Substitutions in a nanobody against a mycobacterial acyl-CoA dehydrogenase domain

The surface this nanobody covers is made of helices and neighboring loops, with acidic side chains set among small and hydrophobic ones. It belongs to the target, an acyl-CoA dehydrogenase N-terminal domain protein from Mycobacteriaceae. No experiment stands behind the structures or binding outcomes here; all are computed predictions.

Target sequence: MDRFELRRLDYSLTEDHTALQNAYRQFFKAHCPIETVRAAEPSGFDKNLWERLCAMGATTMAVPESWGGDGATLVDLTLVAEEIGRSLAPVPWIDHVCAARLLARLGAVEADVVSGKQLAALDVQVESGTGARLIPSGSIADQIVVRDRESVVQLTFATRPAKVDNIGRLPMAWVDPAAADTRTVLADGRMGRGITDARLTSGGC

Starting nanobody: QVQLVETGGGLVQPGGSLRLSCTASGFPSSSSVRTWYRQAPGKQRELVAVIVGEESIPNYTDSVRGRFTISRDNTKNMVYLQMNSLKPEDTAVYYCNVRFSDSWGQGTQVTVSS

Folding the sequences together gives this model.
Amino acid sequence: MDRFELRRLDYSLTEDHTALQNAYRQFFKAHCPIETVRAAEPSGFDKNLWERLCAMGATTMAVPESWGGDGATLVDLTLVAEEIGRSLAPVPWIDHVCAARLLARLGAVEADVVSGKQLAALDVQVESGTGARLIPSGSIADQIVVRDRESVVQLTFATRPAKVDNIGRLPMAWVDPAAADTRTVLADGRMGRGITDARLTSGGC
Amino acid sequence: QVQLVETGGGLVQPGGSLRLSCTASGFPSSSSVRTWYRQAPGKQRELVAVIVGEESIPNYTDSVRGRFTISRDNTKNMVYLQMNSLKPEDTAVYYCNVRFSDSWGQGTQVTVSS
């Protein structure tokens, strides 16, 4: 019996997986033609597309039910990510979902982050110093979760950091934790390091 | 906590129609993936229909495609299954669910018999 997710090594998808994949494939075909992708190149982000994607439940699905999400499996999330990549969608879904899931594990996820009304970003580098770091989605995020020495902290900025030019046309920005308008410690010491280290948790991205 | 209530089942002759309704509460949002499943006696529960958003193209198992229509009303947090051209093979207890939830309602019995 597989009341828990059954790991399958064959390449056949269940009907449920195929239905999810088809729904997102059709969504991006309808709402993310190449013209939309090109129009978004200056900023790296299409806010209208993001809002439509969130209305499909794309961010909510990724968060556990105990935190107001749908509790989708990693297989389900991978299927959505594949469709985002297929369409070159200029949306920060992967970064946002990773941040939201970390916030959920830390007991700090907010409903507006779950729904995608507020964007969250994550410091993708495990080893971080005390200075500025380059964060994908850093120019558009409403809250940014970073490792600061032995702590995991949540930052907000009254004025979002400026986008930096990059080959990927991502909304990247240099983010300095010292310049944040608010700083909240979510975890410290060994707890903070362990939570962000994939070797110690299954809940990274 | 998630609560699911299925209604609209009944006894109908082959070729007839029924409309099933599902009320859901305790779900995190109206954007959740919604499904209908069915279970005939002695058989495993099987997928019938899936709808992801109000305007997405639904997906159906082959045996019901063209005859069944899933729809949702997010303002009422309702999901529907319109079943037309019913066959004896459609006899089962029908359940609605959120794609990723382990919670189940009581279901609603559909019996197609001459």
């Amino acid at each position: 019996m597989d009341r828990f997710e059954l790991r399958r090594l064959d390449y056949s998808l269940t009907e449920d997986h195929t239905a999810l994949q088809n729904a997102y494939r059709q969504f991006f075909k309808a709402h993310c033609p190449i013209e939309t992708v090109r129009a978004a190149e200056p900023s790296g982000f299409d806010k209208n597309l993001w809002e439509r994607l969130c209305a499909m439940g794309a961010t909510t699905m990724a968060v556990p039910e105990s935190w107001g999400g749908d509790g989708a499996t990693l297989v389900d999330l991978t299927l959505v990510a594949e469709e985002i990549g297929r369409s070159l969608a200029p949306v920060p879904w992967i970064d946002h979902v990773c941040a939201a899931r970390l916030l959920a594990r830390l007991g700090a996820v907010e409903a507006d982050v779950v729904s995608g009304k507020q964007l969250a970003a994550l410091d993708v580098q495990v080893e971080s110093g005390t200075g500025a770091r380059l964060i994908p989605s850093g120019s558009i995020a409403d809250q940014i979760v970073v490792r600061d020495r032995e702590s995991v902290v949540q930052l907000t900025f009254a004025t979002r950091p400026a986008k930096v030019d990059n080959i990927g046309r991502l909304p990247m920005a240099w983010v300095d934790p010292a310049a944040a308008d608010t700083r909240t410690v979510l975890a410290d010491g060994r707890m903070g390091r362990g939570i962000t280290d994939a070797r110690l948790t299954s809940g990274g991205c | 906590q998630v609560q699911l209530v299925e209604t609209g089942g009944g006894l109908v002759q082959p070729g007839g129609s029924l409309r099933l309704s599902c009320t859901a509460s305790g779900f995190p949002s109206s954007s959740s993936v919604r499904t209908w499943y069915r279970q005939a006696p002695g058989k495993q529960r099987e997928l019938v229909a899936v709808i992801v958003g109000e305007e997405s193209i639904p997906n159906y198992t082959d045996s019901v495609r063209g005859r069944f229509t899933i729809s949702r009303d997010n303002t009422k947090n309702m999901v529907y299954l319109q079943m037309n051209s019913l066959k004896p093979e459609d006899t089962a207890v029908y359940y609605c669910n959120v794609r990723f939830s382990d919670s189940w309602g009581q279901g609603t019995q559909v019996t197609v018999s001459s």

Residues are numbered sequentially along each chain, not by an antibody scheme. At the start, the binder's CDR1 lies against the target loop around D70, CDR2 covers target A19, A23 and M56, and CDR3 reaches target D16, M61 and D76. Each candidate is made from the incumbent, the best design so far, and compared with it. Substitutions are always in the binder.

1. In CDR2, G53 grazes target M56 and S56 packs against it. Would the G53E/S56N candidate outcompete the incumbent for the target? Result: No, it is predicted to lose by a wide margin. No reliable pose emerges, so there are no new contacts to read. Larger polar groups may sit poorly beside the methionine, but neither substitution can be singled out.

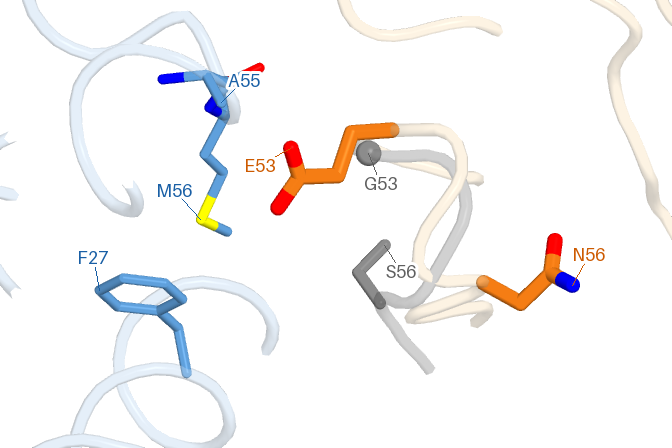
G53E/S56N near target F27, A55 and M56, with old side chains gray, new ones orange and target residues blue. Dashes in these pictures mark polar contacts in a single prediction; some don't hold up in repeat predictions, and the text doesn't count them.

2. Binder S32 hydrogen-bonds to target D70, and S56 rests on target M56. R99 in CDR3 packs on target D16 and forms a salt bridge with D76. Gain, loss or no change from S32T/S56T/R99P? Result: A large predicted loss. The complex cannot be modelled with confidence. Proline removes the charge and restricts the CDR3 backbone, which may matter more than the two conservative changes.

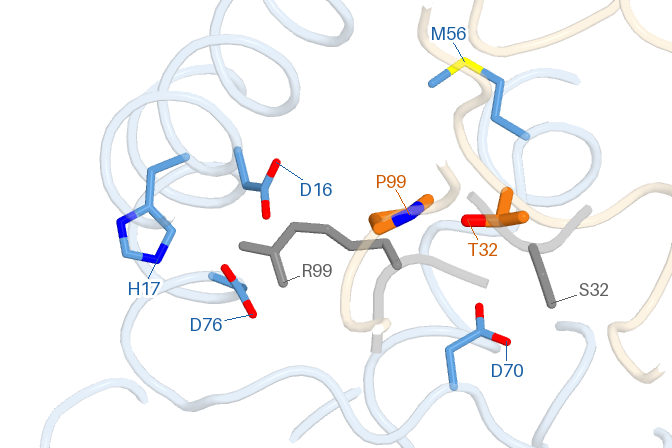
S32T and R99P with target D16, H17, M56, D70 and D76.

3. Binder S31 brushes target A55, M56 and G57, and G53 brushes M56. F100 packs against target M61, D70, G71, A72 and D76. Is the binding of S31G/G53E/F100P stronger or weaker? Result: Much weaker, by prediction. Again the binder finds no convincing placement. Proline probably cannot cover the patch that the aromatic ring fills, though G53E also appeared in an earlier losing candidate and may share the blame.

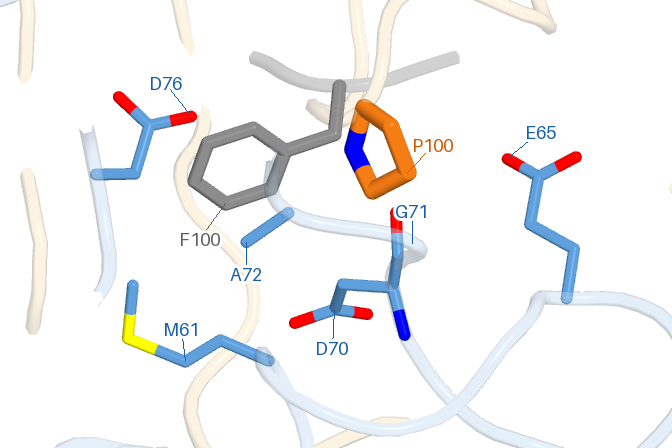
F100P, laid onto the incumbent's pose, with target M61, E65, D70, G71, A72 and D76.

4. Binder R99 lies along target D16 and pairs with D76. Does the R99N candidate lose affinity for the target? Result: Yes, predicted affinity is lost. The pose shifts, with N99 packing on target D70 and binder F100 moving from D70 toward D16. The hydrogen bond from binder S32 to D70 disappears. A short polar side chain seems unable to replace either the reach or the charge of arginine.

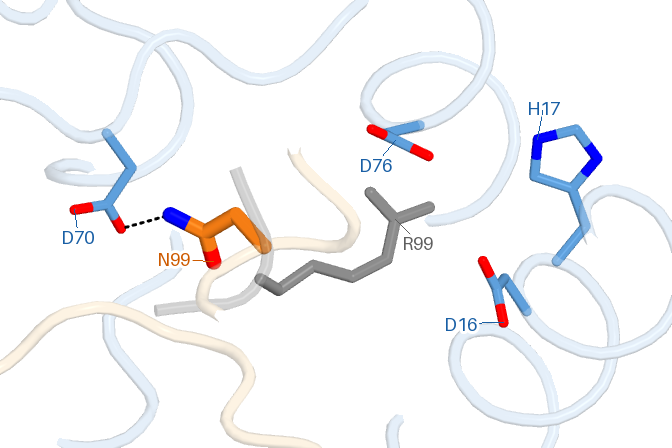
R99N with target D16, H17, D70 and D76.

5. In CDR1, P28 packs on target G68 and G69, while S32 hydrogen-bonds to D70. Would P28N/S32T outcompete the incumbent? Result: No, it is expected to lose. T32 keeps the hydrogen bond, but N28 makes no lasting contact, and binder N59 slips off target A19. Asparagine may suit position 28 poorly, or the added methyl at 32 may carry a cost; the pair does not separate these.

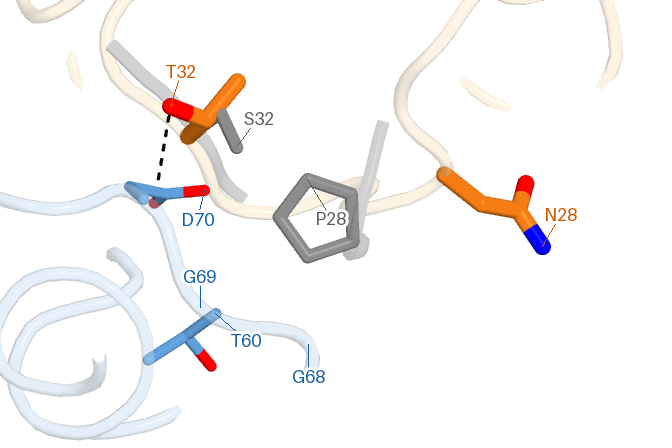
P28N/S32T with target T60, G68, G69 and D70.

6. Binder P28 rests on target G68 and G69, and S31 only skims A55, M56 and G57. Gain, loss or no change from P28V/S31T? Result: A predicted gain, and this candidate becomes the incumbent. T31 packs on target A55 and G57, and framework Y37 adds packing on D16. V28 has no persistent contact, so the proline's packing appears dispensable. Threonine's methyl plausibly fits the shallow surface made by small residues, although neither change is tested alone.

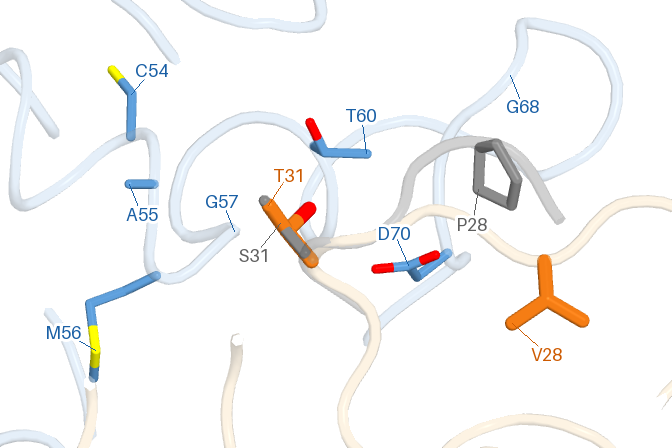
S31T and P28V with target C54, A55, M56, G57, T60, G68 and D70.

7. In CDR2, N59 now has only glancing contact with target A19, N22, A23 and Q26. Does N59Y make binding stronger or weaker? Result: Stronger in the prediction, so Y59 is carried forward. The tyrosine packs on target E15 and A19 and hydrogen-bonds to E15. Binder T61 also bonds to E15, and binder E55 gains packing on target F27 and H31. The ring probably covers helix surface that asparagine leaves open, while still offering a polar tip.

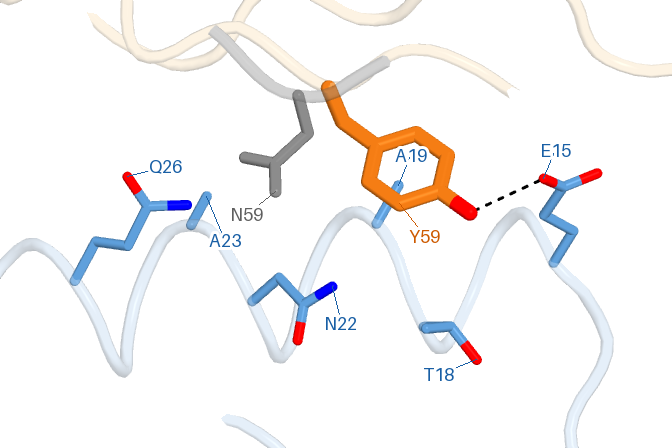
N59Y with target E15, T18, A19, N22, A23 and Q26.

8. Binder G53 lies at the edge of contact with target A55 and M56. Does G53L lose affinity? Result: Yes, a great deal of predicted affinity is lost. L53 packs on M56, but the neighboring binder E54 loses both its packing on target A55 and the hydrogen bond between their backbones. The side chain likely prevents the loop from lying close to the helix.

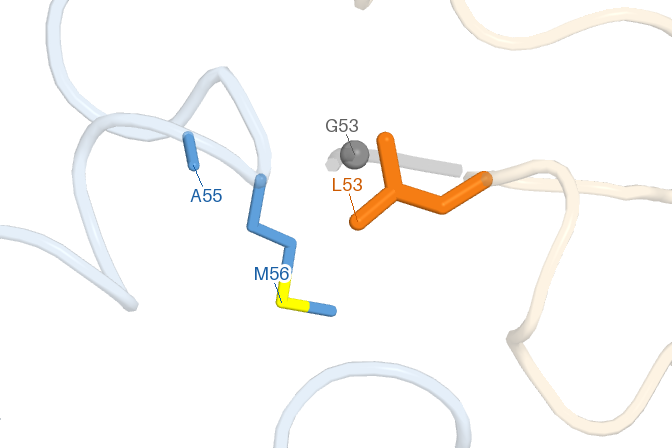
G53L with target A55 and M56.

9. Binder T31 packs on target A55 and G57. E55 packs on target F27 and H31, hydrogen-bonds to H31 and forms a salt bridge with R52. Y59 covers target E15 and A19 and bonds to E15. Would T31P/E55S/Y59R outcompete the incumbent? Result: No, it is predicted to fall far behind. No trustworthy pose is found. Serine is too short and lacks the charge to stand in for E55, but several contact points change together, so the cause stays open.

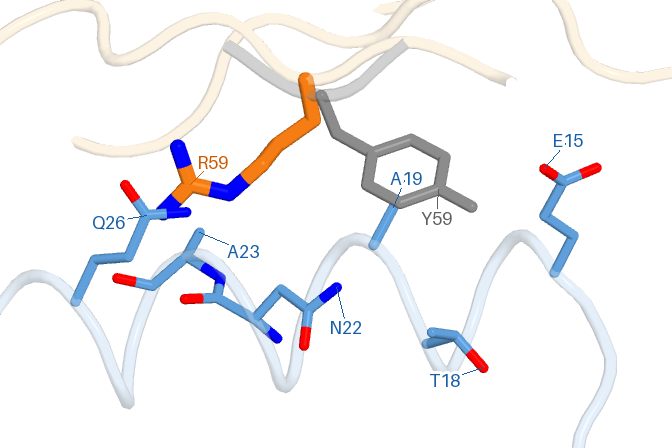
Y59R, laid onto the incumbent's pose, with target E15, T18, A19, N22, A23 and Q26.

10. Binder T31 sits on target A55 and G57, P58 grazes Q26, and Y59 engages E15 and A19. Gain, loss or no change from T31S/P58A/Y59N? Result: No real change is predicted, and the incumbent stays. S31 keeps A55, N59 packs on A19, and the backbone of A58 hydrogen-bonds to Q26. Binder V33 also gains packing on target L20. Replacing proline frees a backbone NH, which may help offset the return to the starting residues at 31 and 59.

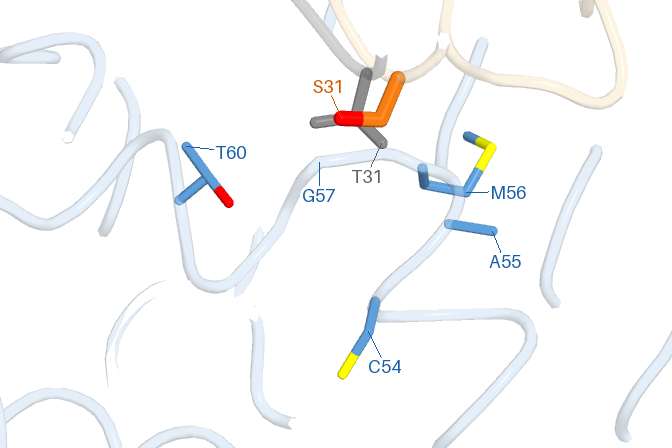
T31S with target C54, A55, M56, G57 and T60.

11. Binder V33 brushes target L20, and I57 packs on A23, F27 and M56. R99 packs on target D16, bonds to its backbone and pairs with D76. Is V33I/I57V/R99F stronger or weaker? Result: Weaker, as modelled. F99 packs on D16 and L20, while I33 still only brushes L20. V57 merely grazes target Q26, and binder V50 and V52 lose their packing on A19 and A23. Shortening residue 57 may loosen the hydrophobic center of CDR2, though the ring at 99 could also contribute.

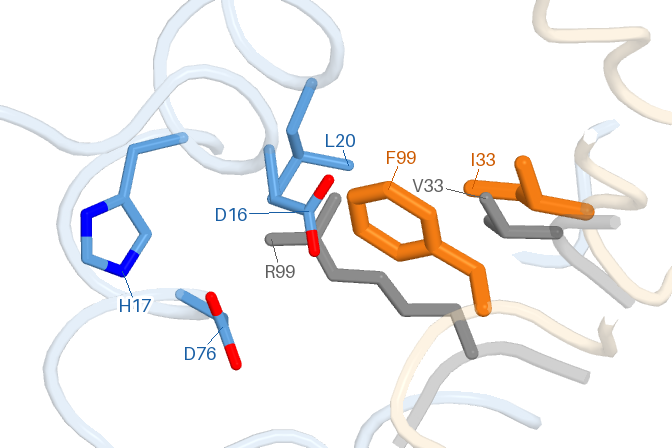
R99F and V33I with target D16, H17, L20 and D76.

12. Binder G53 lightly touches target A55 and M56. Does G53A, which adds only a methyl group, lose affinity? Result: Yes, predicted affinity falls, though less than with leucine. A53 packs on M56, and binder E54 again loses its backbone bond and packing with target A55. Glycine's lack of a side chain, or the backbone angles it allows, seems to be what lets this loop settle.

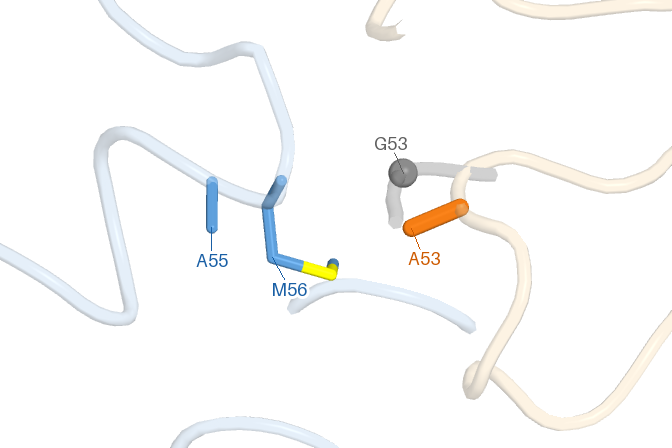
G53A with target A55 and M56.

13. Binder T31 packs on target A55 and G57, and V52 on A23 and M56. E54 rests on target A55, their backbones joined by a hydrogen bond. Would T31I/V52G/E54S outcompete the incumbent? Result: No, it is expected to lose heavily. The binder adopts a different pose, in which G52 and S54 make no stable contact and I31 just reaches target D70. Stripping the valine while altering the contacts around A55 probably removes the footing for the earlier pose.

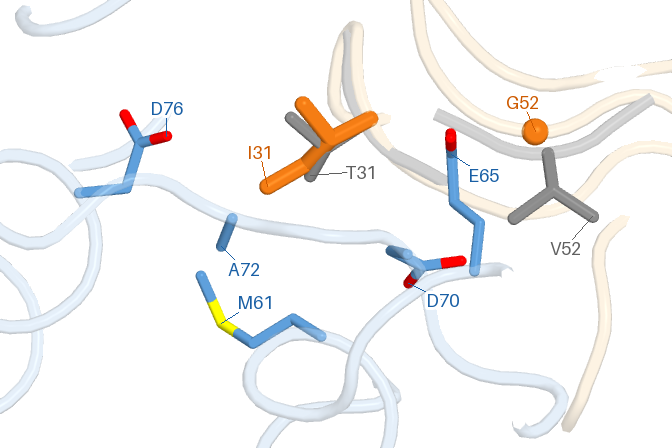
T31I and V52G, with the old binder laid onto the new pose, beside target M61, E65, D70, A72 and D76.

14. Binder S30 makes no lasting contact, P58 grazes target Q26, and R99 holds D16 and the salt bridge to D76. Gain, loss or no change from S30G/P58V/R99M? Result: A predicted gain, and all three substitutions pass into the new incumbent. M99 packs on target D16 and L20, the backbone of V58 bonds to Q26, and G30 stays clear of the target. Binder S32 regains its bond to D70, and the backbone of framework L47 bonds to target E15. Against that, Y59 leaves E15, and binder E46 comes near its like charge. Flexible hydrophobic packing and the freed backbone at 58 plausibly outweigh the lost salt bridge, but the credit cannot be divided.

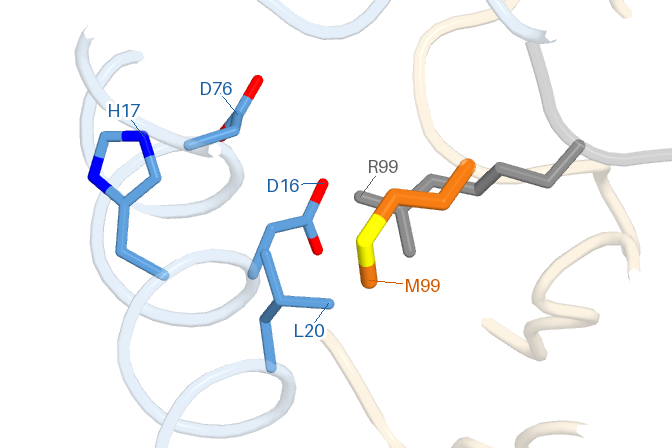
R99M with target D16, H17, L20 and D76.

15. In CDR3, M99 packs on target D16 and L20, S101 skims E65, and D102 has no regular partner. Is M99L/S101T/D102G stronger or weaker? Result: Far weaker, by prediction. L99 touches the same residues as methionine, and T101 and G102 hold no contact. Yet the pose shifts, costing binder T31 its packing on target A55 and S32 its bond to D70. Contacts at the substituted positions do not explain the loss; a change in CDR3 shape is one possibility.

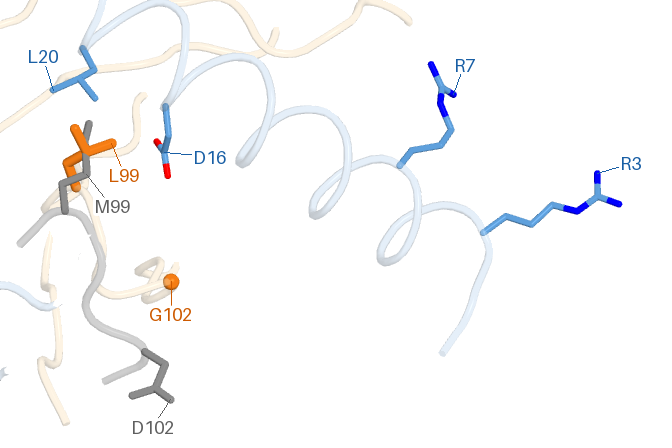
M99L and D102G with target R3, R7, D16 and L20.

16. Binder G53 brushes target A55 and M56, while D102 stays out of steady contact. Does G53R/D102Y lose affinity? Result: Yes, the predicted loss is large. In a different pose, Y102 packs on target D16 and hydrogen-bonds to D16 and D76, while R53 finds no stable partner. Given the results with alanine and leucine, arginine at 53 is a likely cause, and the tyrosine's new contacts do not rescue the candidate.

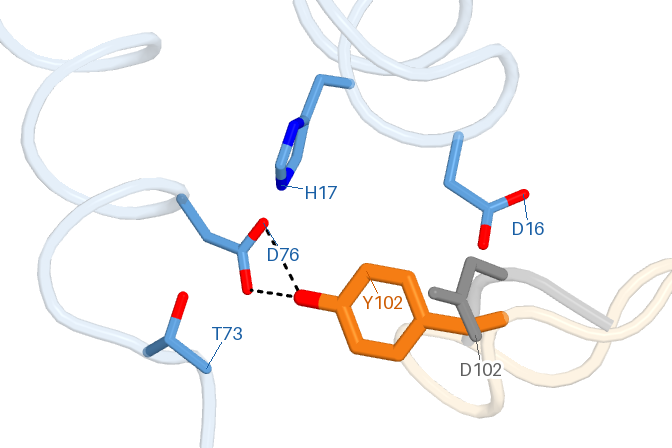
D102Y, with the old binder laid onto the new pose, beside target D16, H17, T73 and D76.

The best design overall is candidate 14, which carries P28V/S30G/S31T/P58V/N59Y/R99M. It is predicted to bind far better than the starting nanobody, and its interface is modelled with confidence.

Final nanobody: QVQLVETGGGLVQPGGSLRLSCTASGFVSGTSVRTWYRQAPGKQRELVAVIVGEESIVYYTDSVRGRFTISRDNTKNMVYLQMNSLKPEDTAVYYCNVMFSDSWGQGTQVTVSS

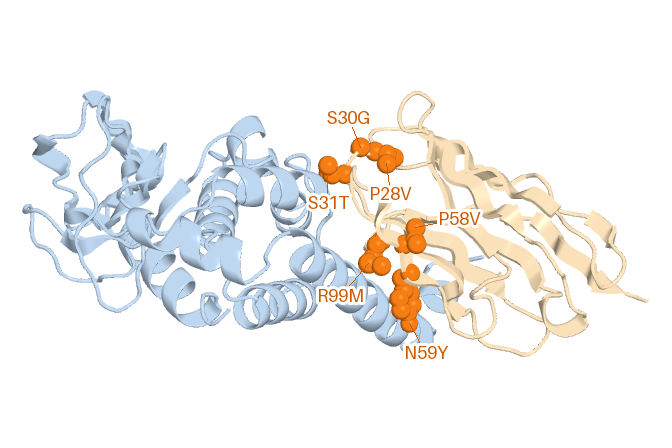
The final complex, with the target pale blue, the binder pale orange and side chains that differ from the start as orange spheres.

The predictions favor a binder whose CDR2 lies close against the target's helices. Hydrophobic V50, V52 and I57 cover target A19, A23, F27 and M56, and glycine at 53 appears to let E54 bond to the backbone of target A55. Acidic E55 meets target H31 and R52. A residue other than proline at 58 offers its backbone to target Q26, and tyrosine at 59 spreads over T18, A19 and N22.

Elsewhere, the favored design uses small hydroxyl side chains in CDR1, with T31 on target A55 and G57 and S32 bonded to D70. Framework Y37 and L47 engage target D16 and E15. In CDR3, aromatic F100 covers target M61, D70, A72 and D76, and position 99 seems best served by a long, flexible side chain, with no strict need for charge.

The predictions argue most clearly against any side chain at 53 and against asparagine at 99. Less certainly, because these changes came in groups, they discourage proline at 31, 99 or 100, shortening residues 52, 54, 55 or 57, and remodelling the end of CDR3. A new contact is a poor trade when it pulls neighboring residues off the target.